# Side-chain replacements in a nanobody modelled against a PqqD family protein

The target is a bacterial protein of the PqqD family, or possibly one domain of it. The site is mostly helical, with nonpolar side chains bordered by charged and polar ones. Every structure and binding outcome here is predicted by computation, and none is measured.

Target: MARPPANLLERVPRPRVEHFIQPETGRVTLKVPRFENRLLRRLFGWLNRSPTVDFRLDEIGSFVWLRMDGARTVGRISEETRAHFGQRVEPAYERVGLFCRNLLRDGLIRLDGSEPAR

Starting nanobody: QVQLVESGGGLVQAGGSLRLSCTASGRTSSIVFMAWFRQAPGKERDRVSAISIGSGGAWYHDSVKGRFTISRDNAKNTVYLQMNSLKPEDTAVYYCAALGNSINVFSDEYDYWGQGTQVTVSS

Predicted starting complex, target first:
Amino acid sequence: MARPPANLLERVPRPRVEHFIQPETGRVTLKVPRFENRLLRRLFGWLNRSPTVDFRLDEIGSFVWLRMDGARTVGRISEETRAHFGQRVEPAYERVGLFCRNLLRDGLIRLDGSEPAR
Amino acid sequence: QVQLVESGGGLVQAGGSLRLSCTASGRTSSIVFMAWFRQAPGKERDRVSAISIGSGGAWYHDSVKGRFTISRDNAKNTVYLQMNSLKPEDTAVYYCAALGNSINVFSDEYDYWGQGTQVTVSS
């Protein structure tokens, strides 16, 4: 895997799925669609089956997810994560970058452009 | 599945140097980070250094920064830990660990572990 490119660190992640927070642990659980096809999601609802599955993030992943607010860049999120968790999250930029790429690969976030609108 | 094999441990005088190697085999294309951990008797296992396989970005625990260097040779699926200016407090079993590509990439729950290699630094 390549290092995060500089333009990734300037991108702004935004969630594409709903989440909830487990009250006992503070961990985020993502509600991940079973299907990307809208007809298949409707069929599962008609069959009284959940259209999503729950995917629980770990402690640091939960912290990072909650900062994907459509305003913070990946770089800023990485610095905030380092400030909060310290050595536990090092190498912070690489790990946050990888987290974002994995979420993007799985359709759970989108990345907005690297340059803010004027 | 990935197997990790450490080598290069041994006995060395304080102030000396050792070079540890960790070679990965199996489905190594899934590895995104590799790390060295150490555990002294009666102590918790601590992460010493880590490296991104893709970028080469490295991290060091403060207790070894400036003395230890992690590096990689992706063609050989091998990472190295060059340990210089060794101190008796560096005595521990050193473990190689690897993290595969998954969403939960932040925990110290690495997916694959080697058997460990003993490093002993005499005073």
């Amino acid at each position: 895997m390549a290092r995060p490119p500089a333009n990734l660190l300037e991108r702004v992640p935004r969630p594409r799925v709903e989440h909830f927070i487990q009250p006992e642990t503070g961990r985020v659980t993502l509600k991940v669609p079973r299907f990307e096809n809208r007809l298949l999601r409707r069929l599962f609802g008609w069959l009284n089956r959940s259209p999503t599955v729950d995917f629980r993030l770990d402690e640091i992943g939960s912290f990072v997810w909650l900062r994907m607010d459509g305003a913070r860049t990946v770089g800023r999120i990485s610095e905030e994560t380092r400030a909060h968790f310290g050595q536990r999250v090092e190498p912070a930029y690489e790990r946050v970058g990888l987290f974002c790429r994995n979420l993007l690969r799985d359709g759970l976030i989108r990345l907005d452009g690297s340059e803010p609108a004027r | 599945q990935v197997q990790l094999v450490e080598s290069g441990g041994g006995l060395v005088q304080a102030g000396g140097s050792l070079r540890l190697s960790c070679t990965a085999s199996g489905r190594t294309s899934s590895i995104v980070f590799m790390a060295w951990f150490r555990q002294a008797p009666g102590k918790e296992r601590d992460r010493v250094s880590a490296i991104s396989i893709g970028s080469g970005g490295a991290w060091y625990h403060d207790s070894v920064k400036g003395r230890f260097t992690i590096s990689r040779d992706n063609a050989k699926n091998t990472v190295y830990l060059q340990m210089n200016s060794l101190k008796p407090e560096d005595t521990a079993v050193y473990y190689c660990a690897a993290l595969g590509n998954s969403i939960n990439v932040f925990s110290d729950e690495y997916d694959y572990w080697g058997q460990g290699t003993q490093v002993t630094v005499s005073s």

Numbering is sequential along each chain, with no antibody scheme applied. Residues belong to the nanobody unless assigned to the target. Each variant is built from, and compared with, the best design so far.

Variant 1 is N101R/E109D, both in CDR3. N101 hydrogen-bonds to target N102 and R105, while E109 has no steady contact. The pair is predicted to hurt binding. No reliable complex emerges, perhaps because the new arginine is repelled by target R105.

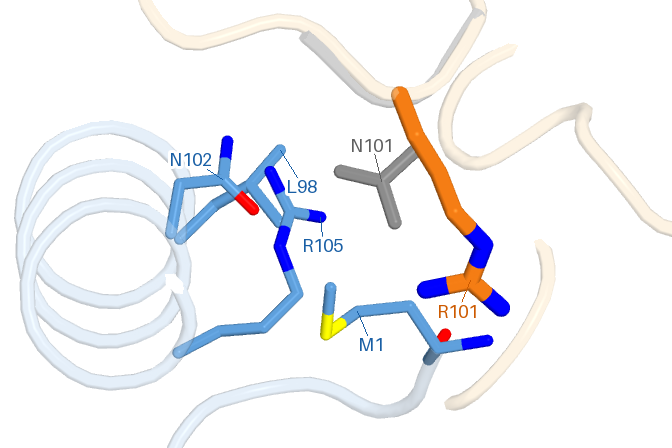
N101R beside target L98, N102 and R105, with the old side chain gray, the new one orange and target residues blue. In every panel, a dashed line is a polar contact in that particular model; the description keeps to bonds found in a majority of the models.

Variant 2 is N104Q/F106W, in CDR3. N104 hydrogen-bonds to the backbone of target D58, and F106 fills a largely nonpolar pocket that includes target I60, V64, V96 and F99. Once these are introduced, the nanobody becomes a weaker predicted binder. Its placement is uncertain, and either larger side chain could overcrowd its space.

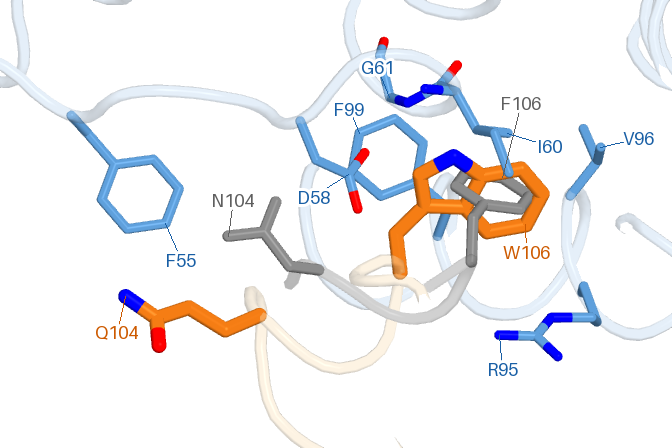
N104Q/F106W with target D58, I60, V96 and F99.

Variant 3 is V32I/G54A. V32, in CDR1, rests against target M1 and L98, and G54, in CDR2, grazes target M1 and R3. The variant looks like a worse binder in the model. It has no dependable pose, which the contacts do not explain for such small additions.

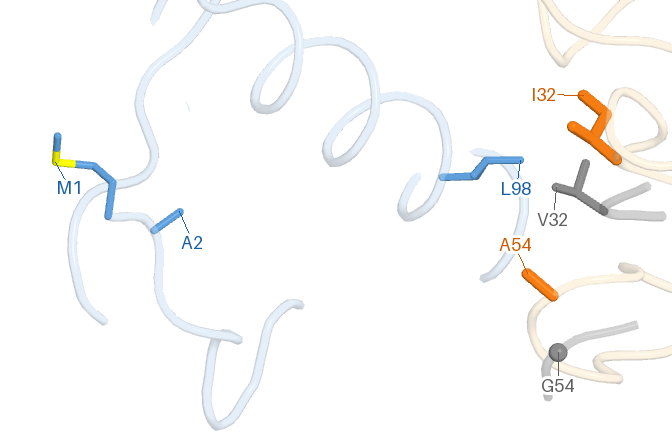
V32I/G54A near target M1, A2 and L98.

Variant 4 is G57L/N101V. G57, in CDR2, brushes target E94, and N101 bonds to target N102 and R105. Introducing the pair is expected to lower binding. The complex is poorly defined, possibly because valine's side chain cannot hydrogen-bond.

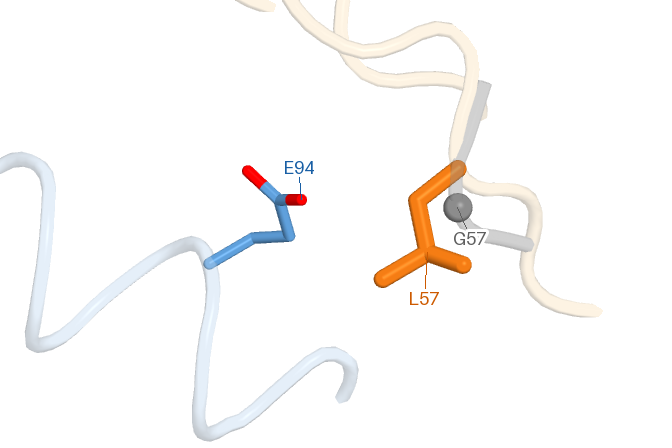
G57L beside target E94.

Variant 5 is G54R/S55Y, in CDR2. G54 lies lightly against target M1 and R3, and S55 packs against the same arginine. The prediction: a worse binder. No clear pose results, and two bulky neighbours may be too much for this loop.

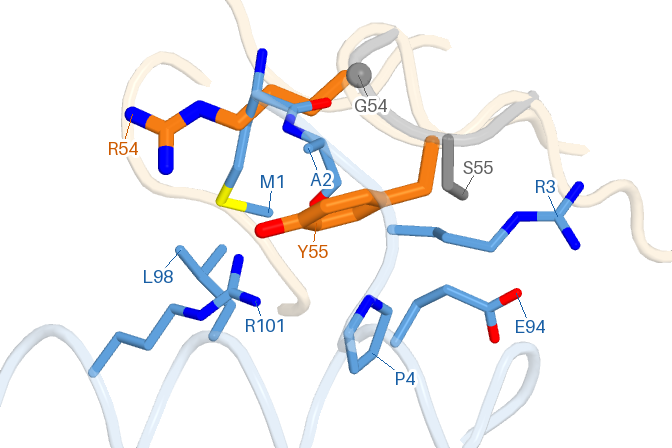
G54R/S55Y laid onto the earlier design's pose, near target M1, R3 and R101.

Variant 6 is N101R/N104V, replacing the asparagines that bond to target N102, R105 and D58. Set against the best design so far, it is a weaker predicted binder. Its position is again unresolved. All the losing variants at 101 remove the asparagine amide, suggesting that it matters, although none changes it alone.

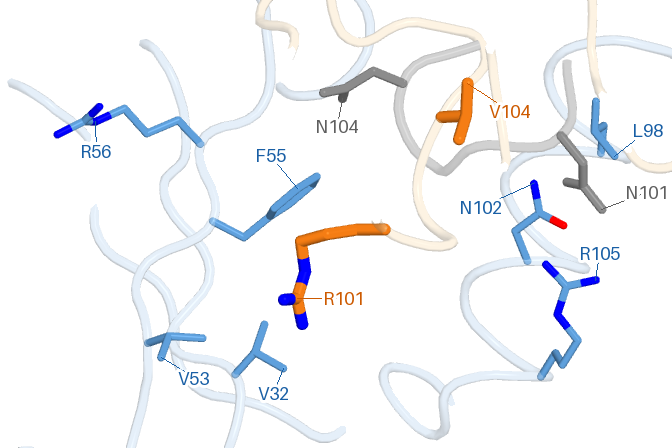
N101R/N104V with target F55, N102 and R105.

Variant 7 is G54R/I103T. G54 has only glancing contacts, whereas I103, in CDR3, packs against target F55, F99 and L103. The pair is predicted to help binding and is carried forward. R54 sits near the like-charged target R101, T103 has no steady contact, and hydrogen bonds from W59, N104 and F106 disappear. However, F33 reaches target P91 and D108 forms a salt bridge with target R88, so the benefit may come from a shift in pose.

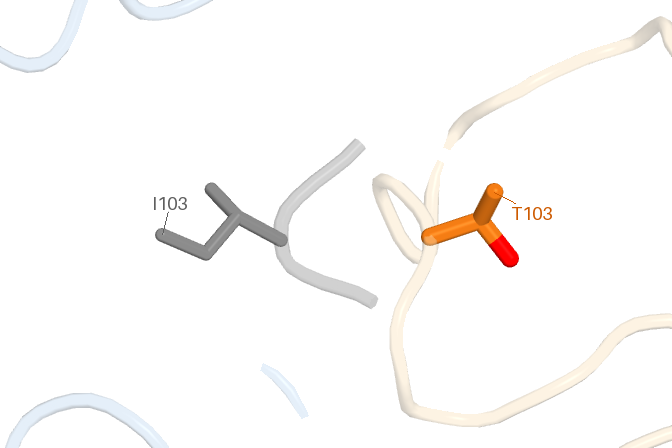
I103T, with the old binder laid onto the new pose and no target residue close enough to draw.

Variant 8 is F106I/D108M, in CDR3. F106 occupies the pocket, and D108 pairs with target R88. With these replacements, the nanobody becomes a much weaker predicted binder. No convincing complex forms. Methionine cannot keep the salt bridge, a plausible cause, though the pocket residue changes too.

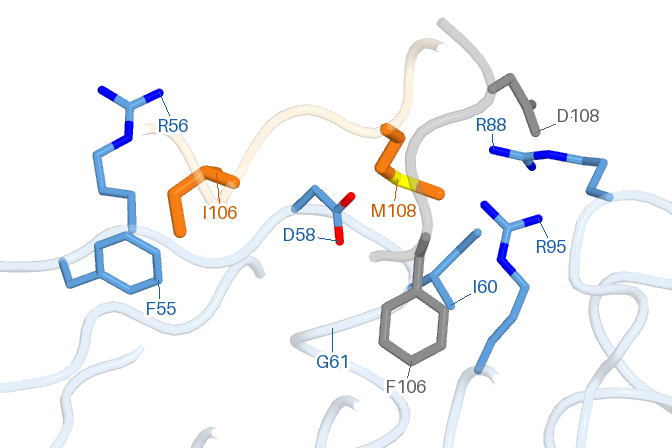
F106I/D108M laid onto the earlier design's pose, with target I60, R88 and R95.

Variant 9 is R54K/Y110T. R54 lies near target R101, and Y110, in CDR3, makes no lasting contact. The modelled variant looks like a far worse binder and has no settled pose. The contacts offer no explanation, although Y110 might support the loop's shape.

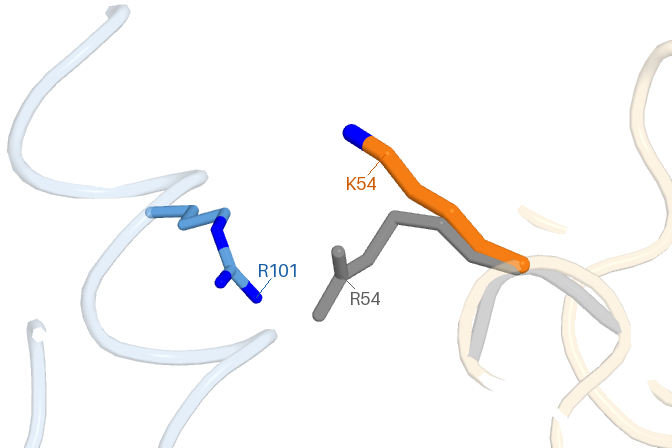
R54K laid onto the earlier design's pose, beside target R101.

Variant 10 is V32Y/F106G. V32 touches target L98, and F106 fills the pocket. Introducing them is expected to lower binding sharply. The nanobody cannot be placed reliably. Glycine would leave the pocket empty, while tyrosine may crowd target L98.

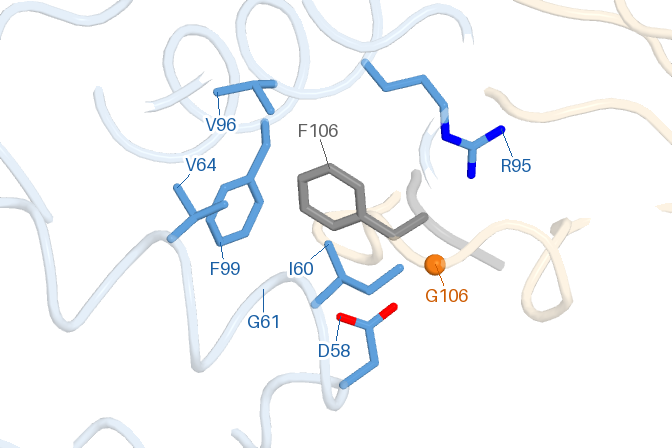
F106G among target I60, V64, V96 and F99.

Variant 11 is G100V/F106I, in CDR3. G100 has no steady contact, and F106 sits in the pocket. The prediction: a far better binder, which becomes the best design so far. I106 packs against target I60, V64, V96 and F99 and restores a backbone hydrogen bond to target R95. D108 settles against target I60 and R88, while framework R47 trades its hydrogen bonds for packing on target Q87. V100 makes no steady contact but may stiffen the loop. F106I also appears in variant 8, so its value seems to depend on the accompanying replacement.

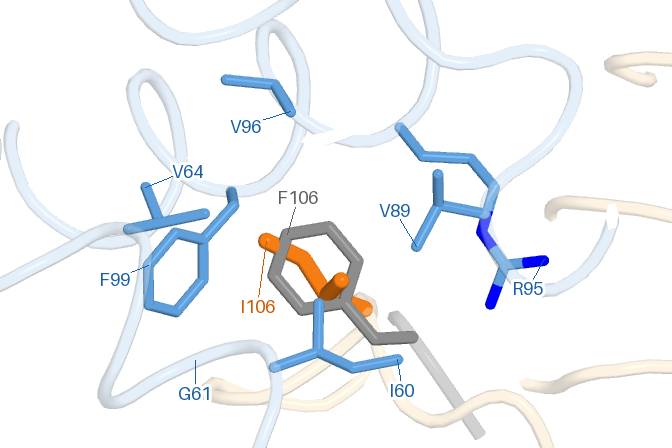
F106I among target I60, V64, R95, V96 and F99.

Variant 12 is R54H/S107Q. R54 now grazes target L98, and S107, in CDR3, hydrogen-bonds through its backbone to target R95. Against the best design so far, this is a stronger predicted binder, and both replacements are kept. Q107 preserves the backbone bond, and H54 has no steady contact. I106 gains packing on target R95, while N104 loses packing on target D58. These small changes do not clearly account for the gain.

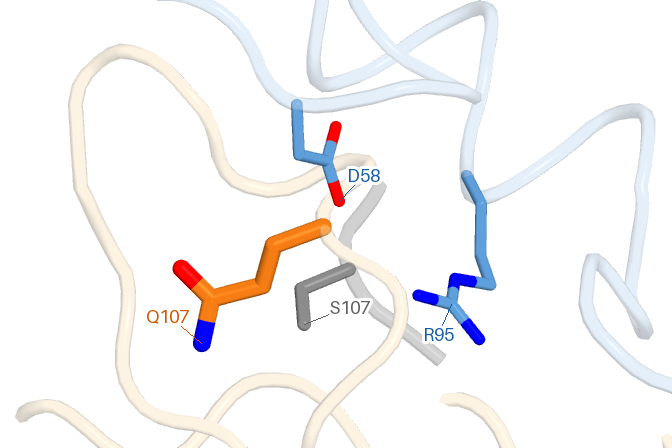
S107Q with target D58 and R95.

Variant 13 is S52A/L99T. S52, in CDR2, packs against target E94, and L99, in CDR3, just reaches target R95. The pair is predicted to hurt binding. Both contacts persist, and N101 and I106 gain some packing. However, T103 loses the packing on target F55 and hydrogen bond to target D106 that it has by now acquired, and N104 loses its bond to target D58. The replacements may act indirectly by repositioning CDR3.

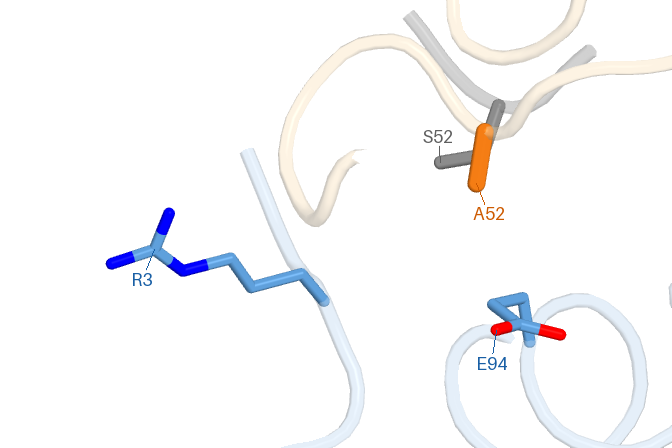
S52A near target R3 and E94.

Variant 14 is H54L/I106V. H54 has no steady partner, and I106 packs against target I60, R95, V96 and F99. Once these are introduced, predicted binding weakens. L54 grazes target L98, V106 only skims target D58, I60 and G61, and N104 loses its bond to target D58. Valine, one carbon smaller, probably underfills the pocket.

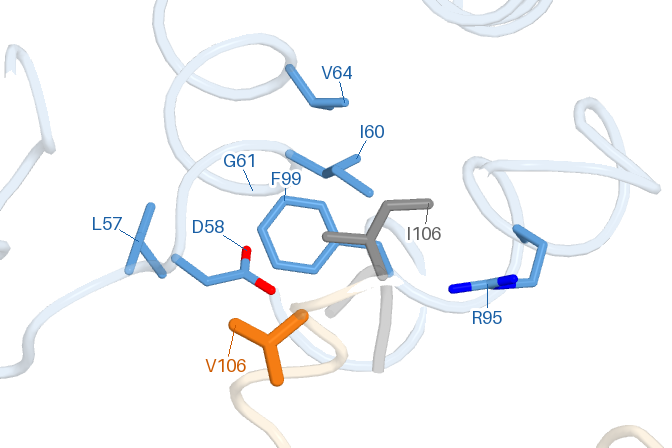
I106V with target D58, I60, G61 and F99.

Variant 15 is G57F/W59R, in CDR2. G57 brushes target P91 and E94, and W59 lies against target Q87, E90 and P91. In the model it looks like a much worse binder, with no trustworthy pose. Arginine probably cannot replace the broad ring's packing, and phenylalanine may lack room at 57.

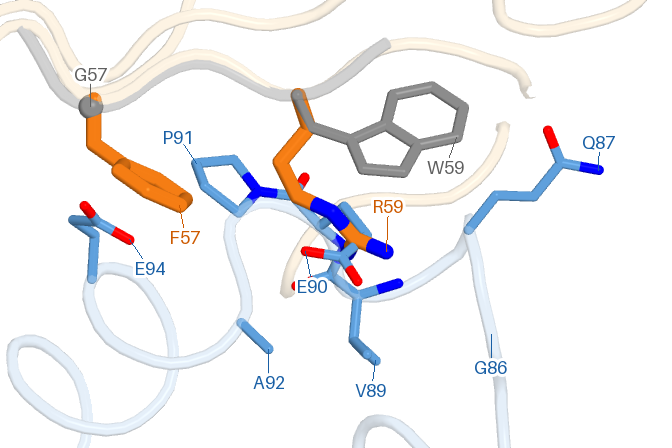
G57F/W59R laid onto the earlier design's pose, with target Q87, E90, P91 and E94.

Variant 16 is H54G/I106F, which restores both starting residues. H54 lacks a steady contact, and I106 holds the pocket. Introducing the pair is expected to lower binding greatly. The pose becomes uncertain. Phenylalanine fits the earlier designs, so the loop carrying V100 and Q107 may accommodate it less well.

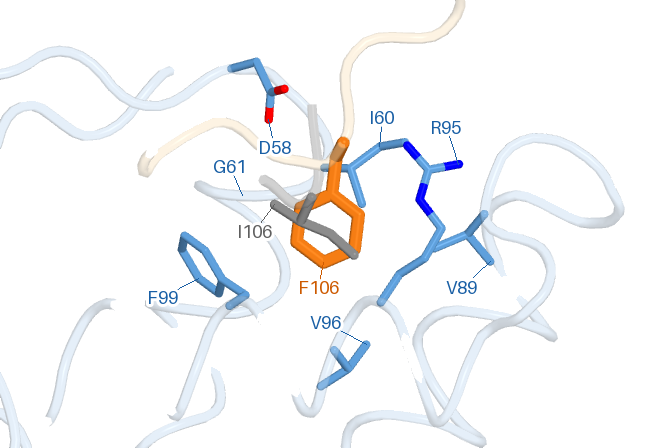
I106F among target I60, R95, V96 and F99.

Variant 17 is H54F/I106F, again replacing the noncontacting histidine and the pocket isoleucine. The prediction: a far worse binder, without a defined complex. The same result with a very different residue at 54 points to I106F as the likely cause, though both variants also lose H54.

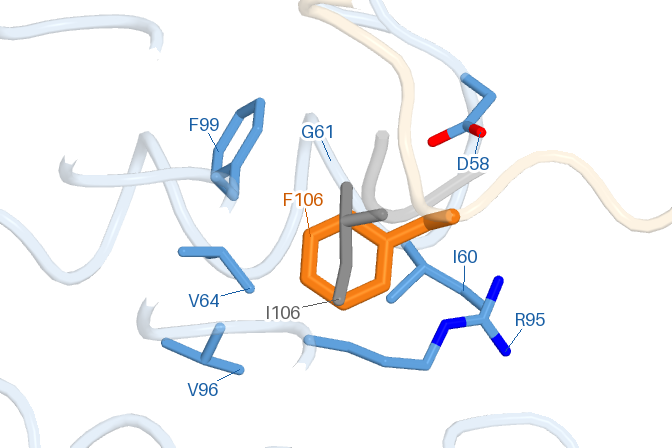
I106F with target I60, V64, V96 and F99.

The best design overall is variant 12, which carries G54H/G100V/I103T/F106I/S107Q. It is predicted to bind far better than the starting nanobody, with a confidently modelled interface.

Final nanobody: QVQLVESGGGLVQAGGSLRLSCTASGRTSSIVFMAWFRQAPGKERDRVSAISIHSGGAWYHDSVKGRFTISRDNAKNTVYLQMNSLKPEDTAVYYCAALVNSTNVIQDEYDYWGQGTQVTVSS

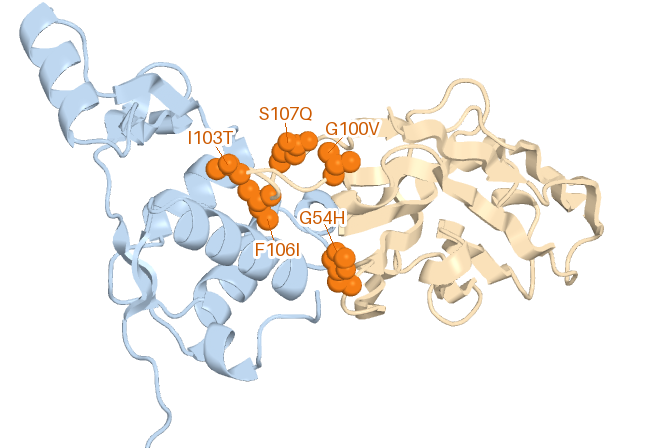
The final complex, with the target pale blue, the nanobody pale orange and side chains that differ from the start as orange spheres.

The predictions favor an interface carried mainly by CDR3. Position 106 needs a hydrophobic side chain that fills the pocket of target I60, V96 and F99, preferably isoleucine when V100 is present. Beside it, V105 covers target L98 and F99, and the backbones of 106 and 107 bond to target R95. Compact polar residues suit the rim: N101 for target N102, T103 for target D106, N104 for target D58, and an acidic D108 for target R88. Outside CDR3, V32 rests on target L98, and the aromatic F33 and W59 cover the surface around target P91.

The same predictions argue against shrinking 106 to valine or glycine, returning it to phenylalanine in the final loop, adding bulk at 57, or giving up N101, N104, D108, W59 or Y110. Because every variant pairs two replacements, these preferences remain inferences. Positions with no steady contact, such as 54 and 100, also deserve care, since they may influence how the loops meet the target.